# A minibinder against a bacterial XRE family transcriptional regulator

The starting design was a 94-residue helical minibinder, set against a bacterial transcriptional regulator of the XRE family. All structures and binding outcomes described here were computed, not measured.

Target sequence: MNNRVKELRKKLKLSGDKFGSKLGVKRSTISNLENQTRNLTEQMIKSICREFNVNEEWLRYGNGPMFNSLKEISLDELALDLTPLELNIIKAYFSLDKEIRQKAIAHFLDCLNKS

Starting binder sequence: SESMAEKLERLIERVEKVVEEVERESPKLKKKARIMSRILTQLRGAVVEAGDDEEKLREIKKRLKQRLRVFIRILKEANFDPEIIEELEKLAAE

Structure prediction before any mutation:
């Protein structure tokens, strides 16, 4: 697993400093992971996969491609287009319990069908 | 000579450097710049995965340009540094 972190970083042509910066950690943390003096935590694995769109099965076990396929519209791309108000509305919506969200959606769809 | 993949990687890298400058210089735009930077890093990974598949590389380049034009619009609406906006517009035209 740790040797694939180094493989990933080199494939992306990122220095240890830049790679660490994107993950919110110091260059020394990356060096220690690559030299196997520090273990990958579950939090770090998920951060790598999210930040670089890495296939988790590849990172953990070497299975499949290094990167996942790009979606037609990613959540990051959608968030880029949104105003701060729209982002706050979306955050408020997802802070609701699932049952409340389902009721809100059902009501919204009912209103659209009347138009 | 340089392959389509190598040219696209360099273009992404140049855009990344400018976006990182925006992140450092603007507390107001920091979140948007970080989102854009993540998009760019993931596009670099997509270029690596595409290899020499020119159709996929063209799709990645189109997607890069689309996202870059959105980011430029965000900078213009925020009245950000016109020299940085001009640099990004030149990159979007490549």

Binder helix 2 formed most of the interface. At one end, its K32, I35 and I39 gathered around target L80. In the middle, R38 formed salt bridges with target E51 and D76, Q42 hydrogen-bonded to the backbone of target R50 and E51, and S37 and T41 hydrogen-bonded to target K22. Further along, R44 met target L12, A46 met target L70, and V48 rested on target K11 and F67.

From helix 1, E9 and E20 paired with target K13 and K22. From helix 3, R63 and R67 paired with target E77 and D81, while V70 and I74 lay against target L80. Each trial modified the baseline, meaning the best design up to that point, and all substitutions were in the binder.

## Trial 1: A46→E

A46→E sharply lowered predicted binding. The small alanine on helix 2 had sat against target L70, and with glutamate the binder could not be placed reliably. A larger, charged side chain probably fitted poorly beside that leucine. The starting design remained the baseline.

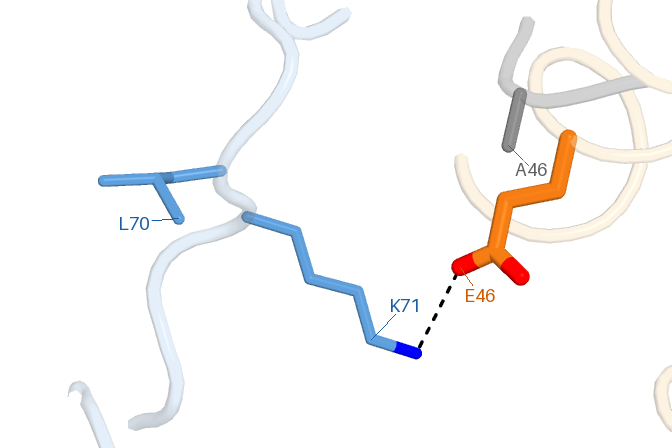
A46→E beside target L70 and K71, with the old side chain in gray, the new one in orange and target residues in blue. Only one of the repeated predictions is pictured each time, with dashes for its possible hydrogen bonds; the text follows the consensus of the predictions, so the two can differ.

## Trial 2: I35→L, V48→I and I74→V

Under these substitutions, predicted affinity went up. L35 kept its contact with target D76 and exchanged target L80 for A79. I48 stayed on target K11 and F67, while the shorter V74 drew back from target L80. Binder F71 now reached that leucine, T41 reached target L12, and R73 replaced R67 as the partner of target D81.

The hydrophobic surfaces may have fitted together better, though no single substitution could be credited. All three entered the baseline.

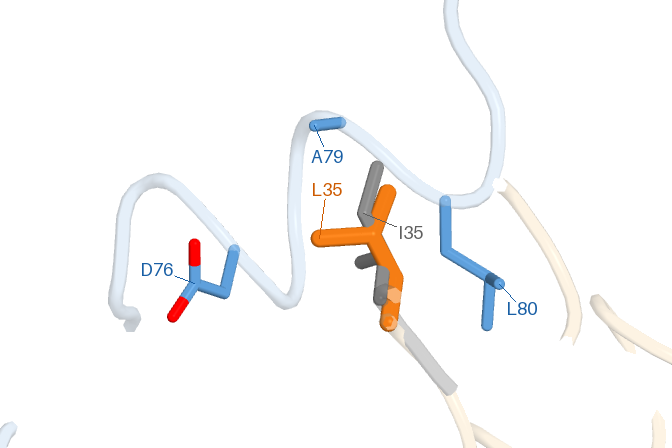
I35→L with target D76, A79 and L80.

## Trial 3: Q42→N

With Q42→N, the design was predicted to bind less well than the baseline. Glutamine had hydrogen-bonded to the backbone of target R50 and E51 and leaned on target F52 and N53. Asparagine kept only the N53 contact, and binder T41 lost its bond to target K22. The same amide on a chain one carbon shorter apparently could not reach the backbone. Q42 was retained.

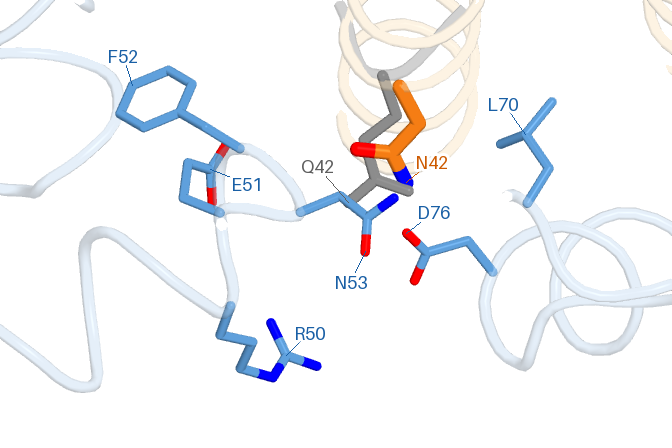
Q42→N with target R50, E51, F52 and N53.

## Trial 4: R44→K

R44→K raised predicted binding. In the baseline, this helix 2 arginine only rested against target L12, whereas lysine also hydrogen-bonded to that residue's backbone. Binder I39 gained contact with target D76, and Q42 with target E51. The flexible lysine may have presented its amine to the backbone carbonyl more easily. K44 was carried forward.

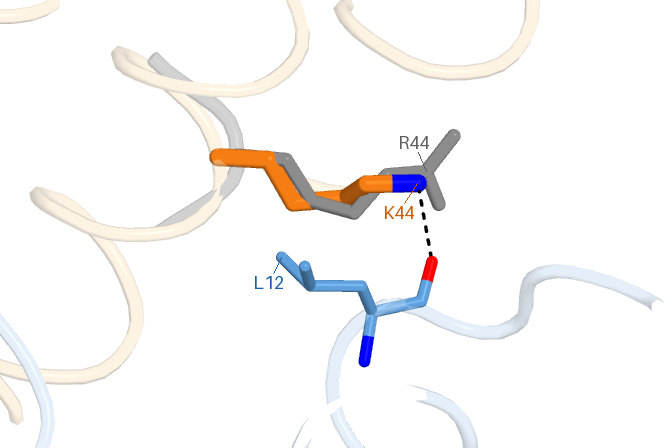
R44→K beside target L12.

## Trial 5: K44→A, I48→T and E49→P

Under this combination, modelled affinity fell steeply. A44 let go of target L12, and T48 kept target K11 but lost F67. Binder E49 had touched target F67 and hydrogen-bonded to the backbone of target M66 and F67, while proline made no lasting contact.

This end of helix 2 thus lost much of its hold, and proline may also have distorted it. The three effects could not be separated, and none of the substitutions was kept.

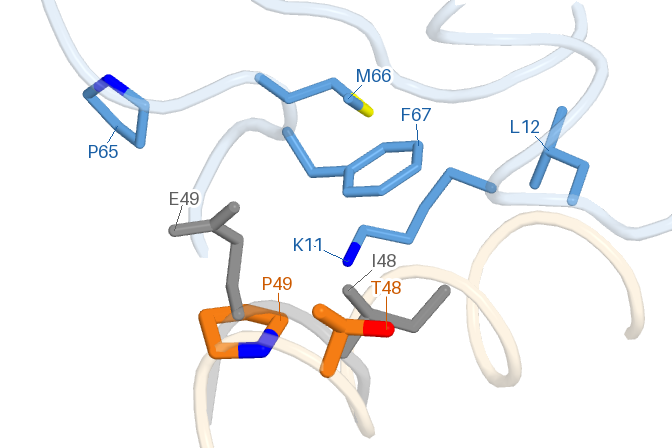
I48→T and E49→P with target K11, L12, P65, M66 and F67.

## Trial 6: E13→P, L35→F and R73→Q

With these changes, the design ranked below the baseline in predicted binding. P13 lost a faint contact with target K13, and binder E9 lost its salt bridge to that lysine, possibly because proline disturbed helix 1. The bulky F35 lay on target E77, L80 and D81, where leucine had met target D76, A79 and L80. Neutral Q73 gave up the salt bridge to target D81, although binder R67 took it over. The baseline stood.

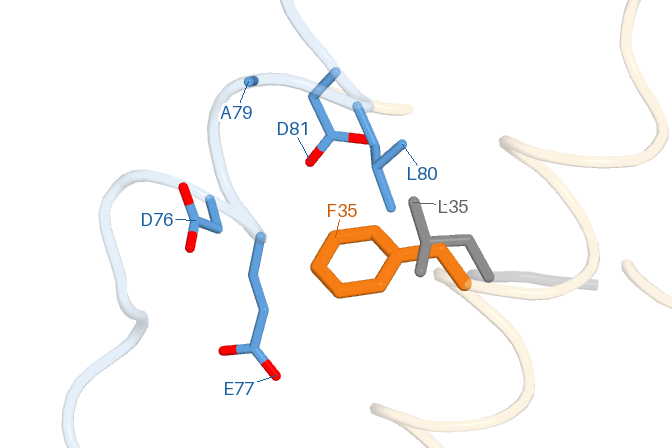
L35→F with target D76, E77, A79, L80 and D81.

## Trial 7: L35→A, S37→T and V70→A

This set brought a large drop in predicted binding. A35 retained only target D76, A70 retained only target L80, and T37 merely grazed target K22, to which serine had hydrogen-bonded. Binder K32 also lost its packing against target L80 and its bonds to the backbone of target A79 and L80. Trimming two hydrophobic side chains plausibly loosened this whole patch, though the threonine may have contributed. The set was discarded.

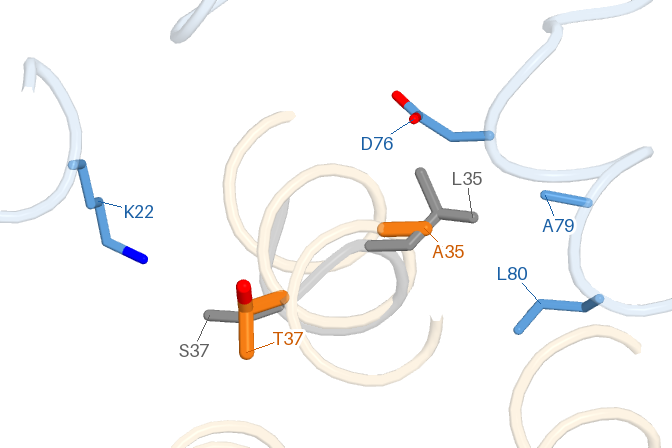
L35→A and S37→T with target K22, D76, A79 and L80.

## Trial 8: Q42→H and R63→H

Under the two histidines, computed affinity went down. H42 preserved the bonds to the backbone of target R50 and E51 but no longer packed against E51. On helix 3, R63 had touched target L70, bonded to the backbone of target E72 and paired with target E77. The shorter, mostly neutral H63 made only a hydrogen bond to E77.

Binder S37, R38 and I39 lost contacts too. Either histidine could have been responsible, and the baseline was unchanged.

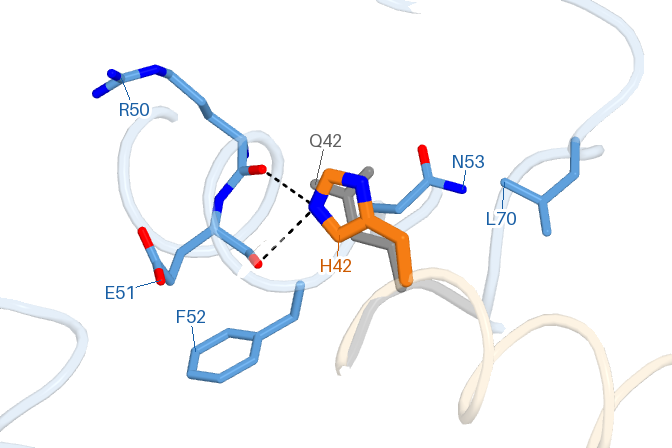
Q42→H with target R50, E51, F52 and N53.

## Trial 9: K32→Q and Q42→K

With this pair, the design was expected to be a weaker binder than the baseline. K32 had hydrogen-bonded to the backbone of target A79, L80 and L82, whereas Q32 only brushed target L80 and P84. K42 gained a salt bridge to target D76 and contact with target I73, but lost its hold on target E51. The new charge pair apparently did not make up for the lost backbone bonds, and neither substitution was kept.

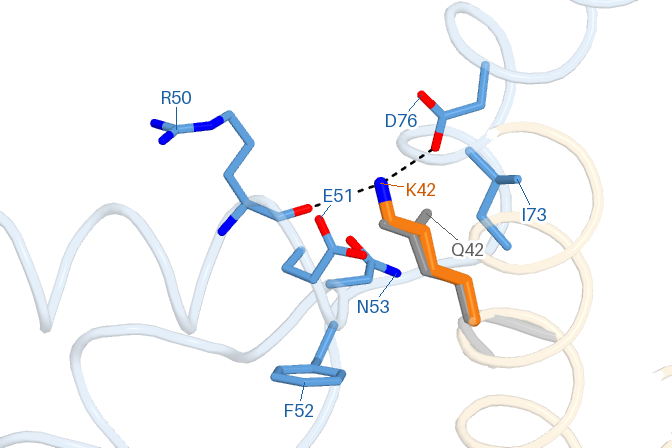
Q42→K with target R50, E51, F52, N53, I73 and D76.

## Trial 10: E13→D, R38→Q and Q42→T

Predicted binding fell a long way after these substitutions. Q38 lacked the salt bridges to target E51 and D76, which probably mattered more than relief from the like charge of target R50. The short, branched T42 touched only target N53 and made no backbone bonds, much as asparagine had. D13 lost just a marginal contact with target K13, so the middle of helix 2 was the likelier source of the decline. The baseline stayed.

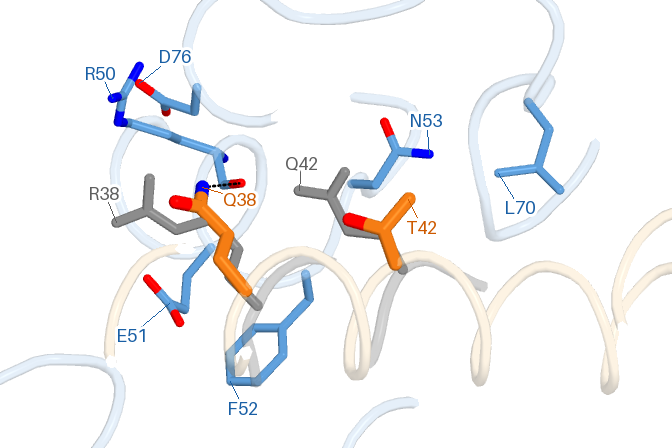
Q42→T and R38→Q with target R50, E51, F52, N53 and D76.

## Trial 11: K32→G, Q42→L and R63→E

Under these three, predicted affinity dropped greatly. Neither G32 nor E63 kept a stable contact. L42 lay against target F52, N53 and I73, but its side chain could not form hydrogen bonds. The binder moved on the target, and its R38 lost the salt bridge to target D76. Removing three polar anchors at once likely unsettled the interface, and the variant was dropped.

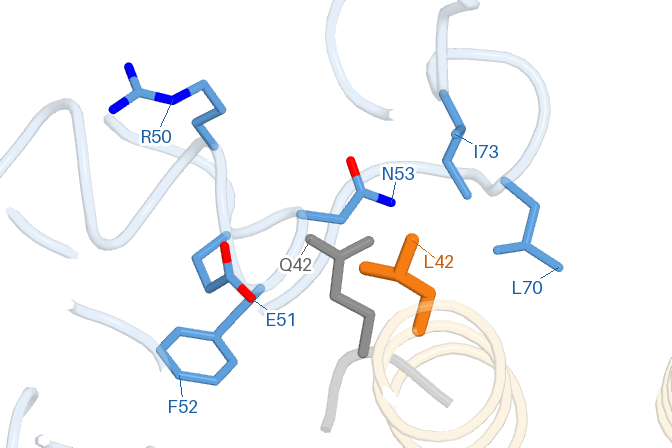
Q42→L with target R50, E51, F52, N53 and I73.

## Trial 12: R38→Q, K44→Q and A46→V

With these helix 2 substitutions, the design fell below the baseline in modelled binding. Q38 still touched target E51 but formed no salt bridges, and Q44 lost target L12. V46 kept target L70 and added target S69, so a somewhat larger nonpolar residue seemed to fit there. The loss of two positive side chains was the more plausible cause, although it was not isolated. Nothing was carried forward.

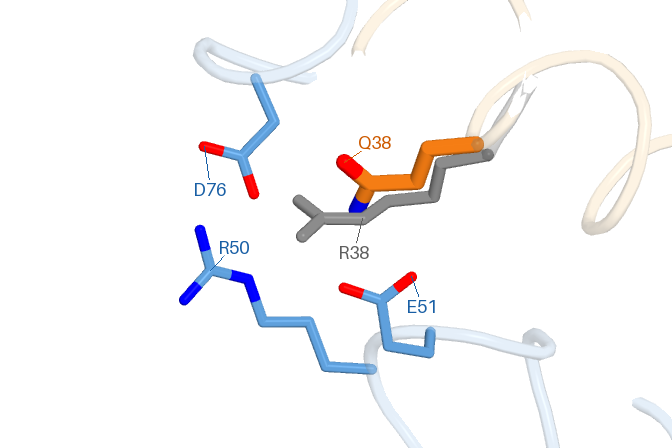
R38→Q with target R50, E51 and D76.

## Trial 13: R63→E

R63→E alone reduced predicted binding. Glutamate gave up the contacts with target L70, E72 and E77 and only skimmed target I73. Binder K32 also lost its backbone bonds, while L35 and R67 found new packing. Placing a negative charge near target E77 probably caused repulsion that affected the neighbouring contacts. The baseline kept R63.

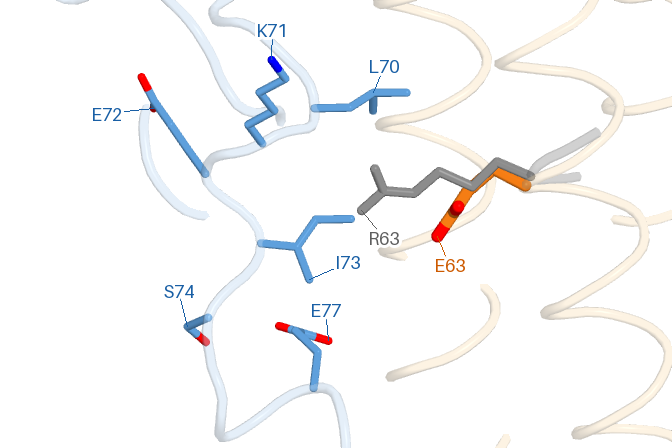
R63→E with target L70, E72, I73 and E77.

## Trial 14: I48→Y and R63→E

Under this pair, computed affinity went down sharply. E63 had no persistent partner, and binder M36, I39 and Q42 lost some packing. Y48 kept target K11 and F67 and added target M66. Because the drop exceeded that for R63→E alone, tyrosine appeared to add a cost in this background, which its own contacts did not explain. Both substitutions were discarded.

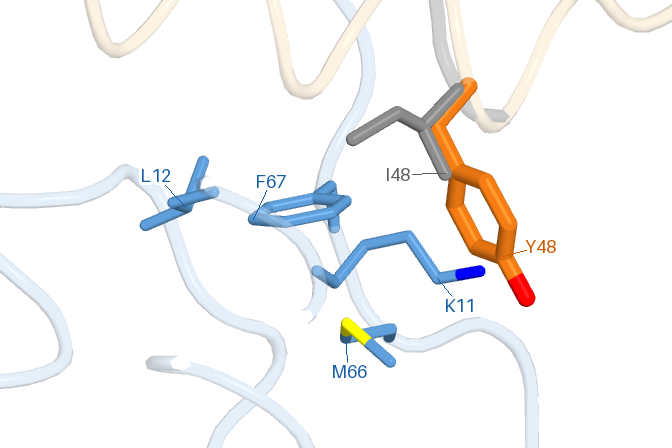
I48→Y with target K11, L12, M66 and F67.

## Trial 15: R63→H and R67→A

With these helix 3 substitutions, the design ranked above the baseline in predicted binding. H63 gave up the salt bridge to target E77, nestled among target L70, I73 and L75, and hydrogen-bonded to the I73 backbone. R67 had leaned on target E77, whereas A67 lightly touched target L75 and L78. The binding arrangement shifted, with binder K32 now bonding to the backbone of target E77 and L78 in place of A79 and L82.

H63 had not made these contacts in trial 8, alongside H42 and R67. The small alanine may have opened room for the target's hydrophobic residues, but neither substitution was tested alone. Both joined the baseline.

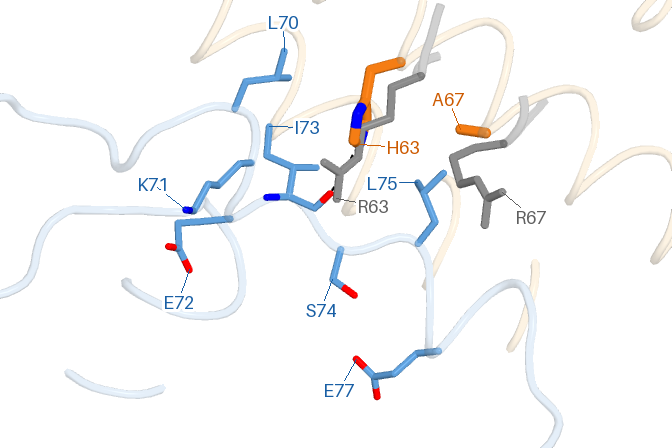
R63→H and R67→A with target L70, E72, I73, L75 and E77.

## Trial 16: E20→D, K32→H and V70→L

Predicted binding stayed about level after these substitutions. On helix 1, D20 preserved the salt bridge that E20 now made with target K18. H32 exchanged lysine's backbone bonds for a hydrogen bond to target D81. Binder L70 added target L75 to its contacts with target L78 and A79, while binder L35 and M36 lost target L78. Gains and losses may have cancelled, and the baseline was retained.

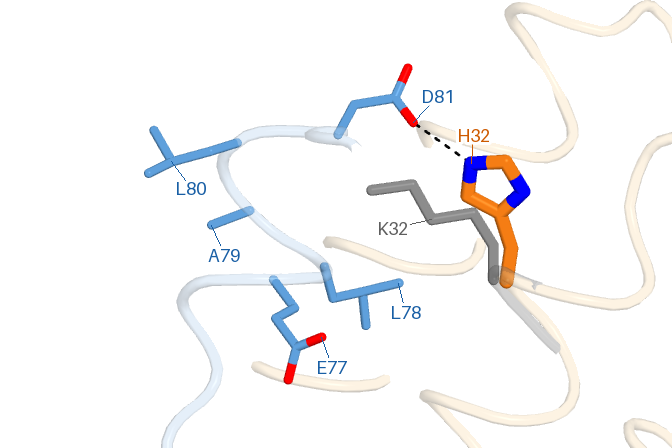
K32→H with target E77, L78, A79, L80 and D81.

## Final design: I35→L, R44→K, V48→I, R63→H, R67→A and I74→V

The best design came from trial 15. It was predicted to bind far better than the starting design, and its interface was modelled with confidence.

Final binder sequence: SESMAEKLERLIERVEKVVEEVERESPKLKKKARLMSRILTQLKGAVIEAGDDEEKLREIKKHLKQALRVFIRVLKEANFDPEIIEELEKLAAE

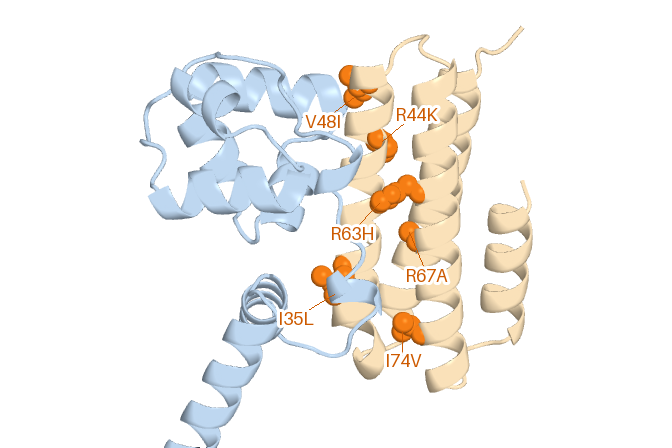
The final complex, with the target in pale blue, the binder in pale orange and side chains that differ from the start as orange spheres.

## What this target wants from a binder

The predictions favored a polar centre on binder helix 2. Glutamine at 42 had the reach and chemistry to bond to the backbone of target R50 and E51. Every variant that replaced it fared worse, although only asparagine was tried alone. Arginine at 38 paired with target E51 and, in the final arrangement, E77. Lysine was preferred to arginine at 44, though it was not among the final contacts. Lysine at 32 bonded to the target backbone, with histidine tolerated in one combination, and acidic residues at 9 and 20 matched the target's lysines.

Around that centre, the predictions favored closely fitting hydrophobic side chains. Binder L35, M36, I39, V70 and F71 surrounded target L78, and binder I48 covered target K11 and F67. Histidine at 63 together with alanine at 67 suited the target's L70, I73 and L75 patch better than the two arginines had.

The clearest binder substitutions to avoid were glutamate at 46 or 63 and asparagine at 42. On the less direct evidence of combined substitutions, the predictions also disfavored neutral residues at 38 and 44, alanine at 35 and 70, large aromatics at 35 or 48, and proline within the helices.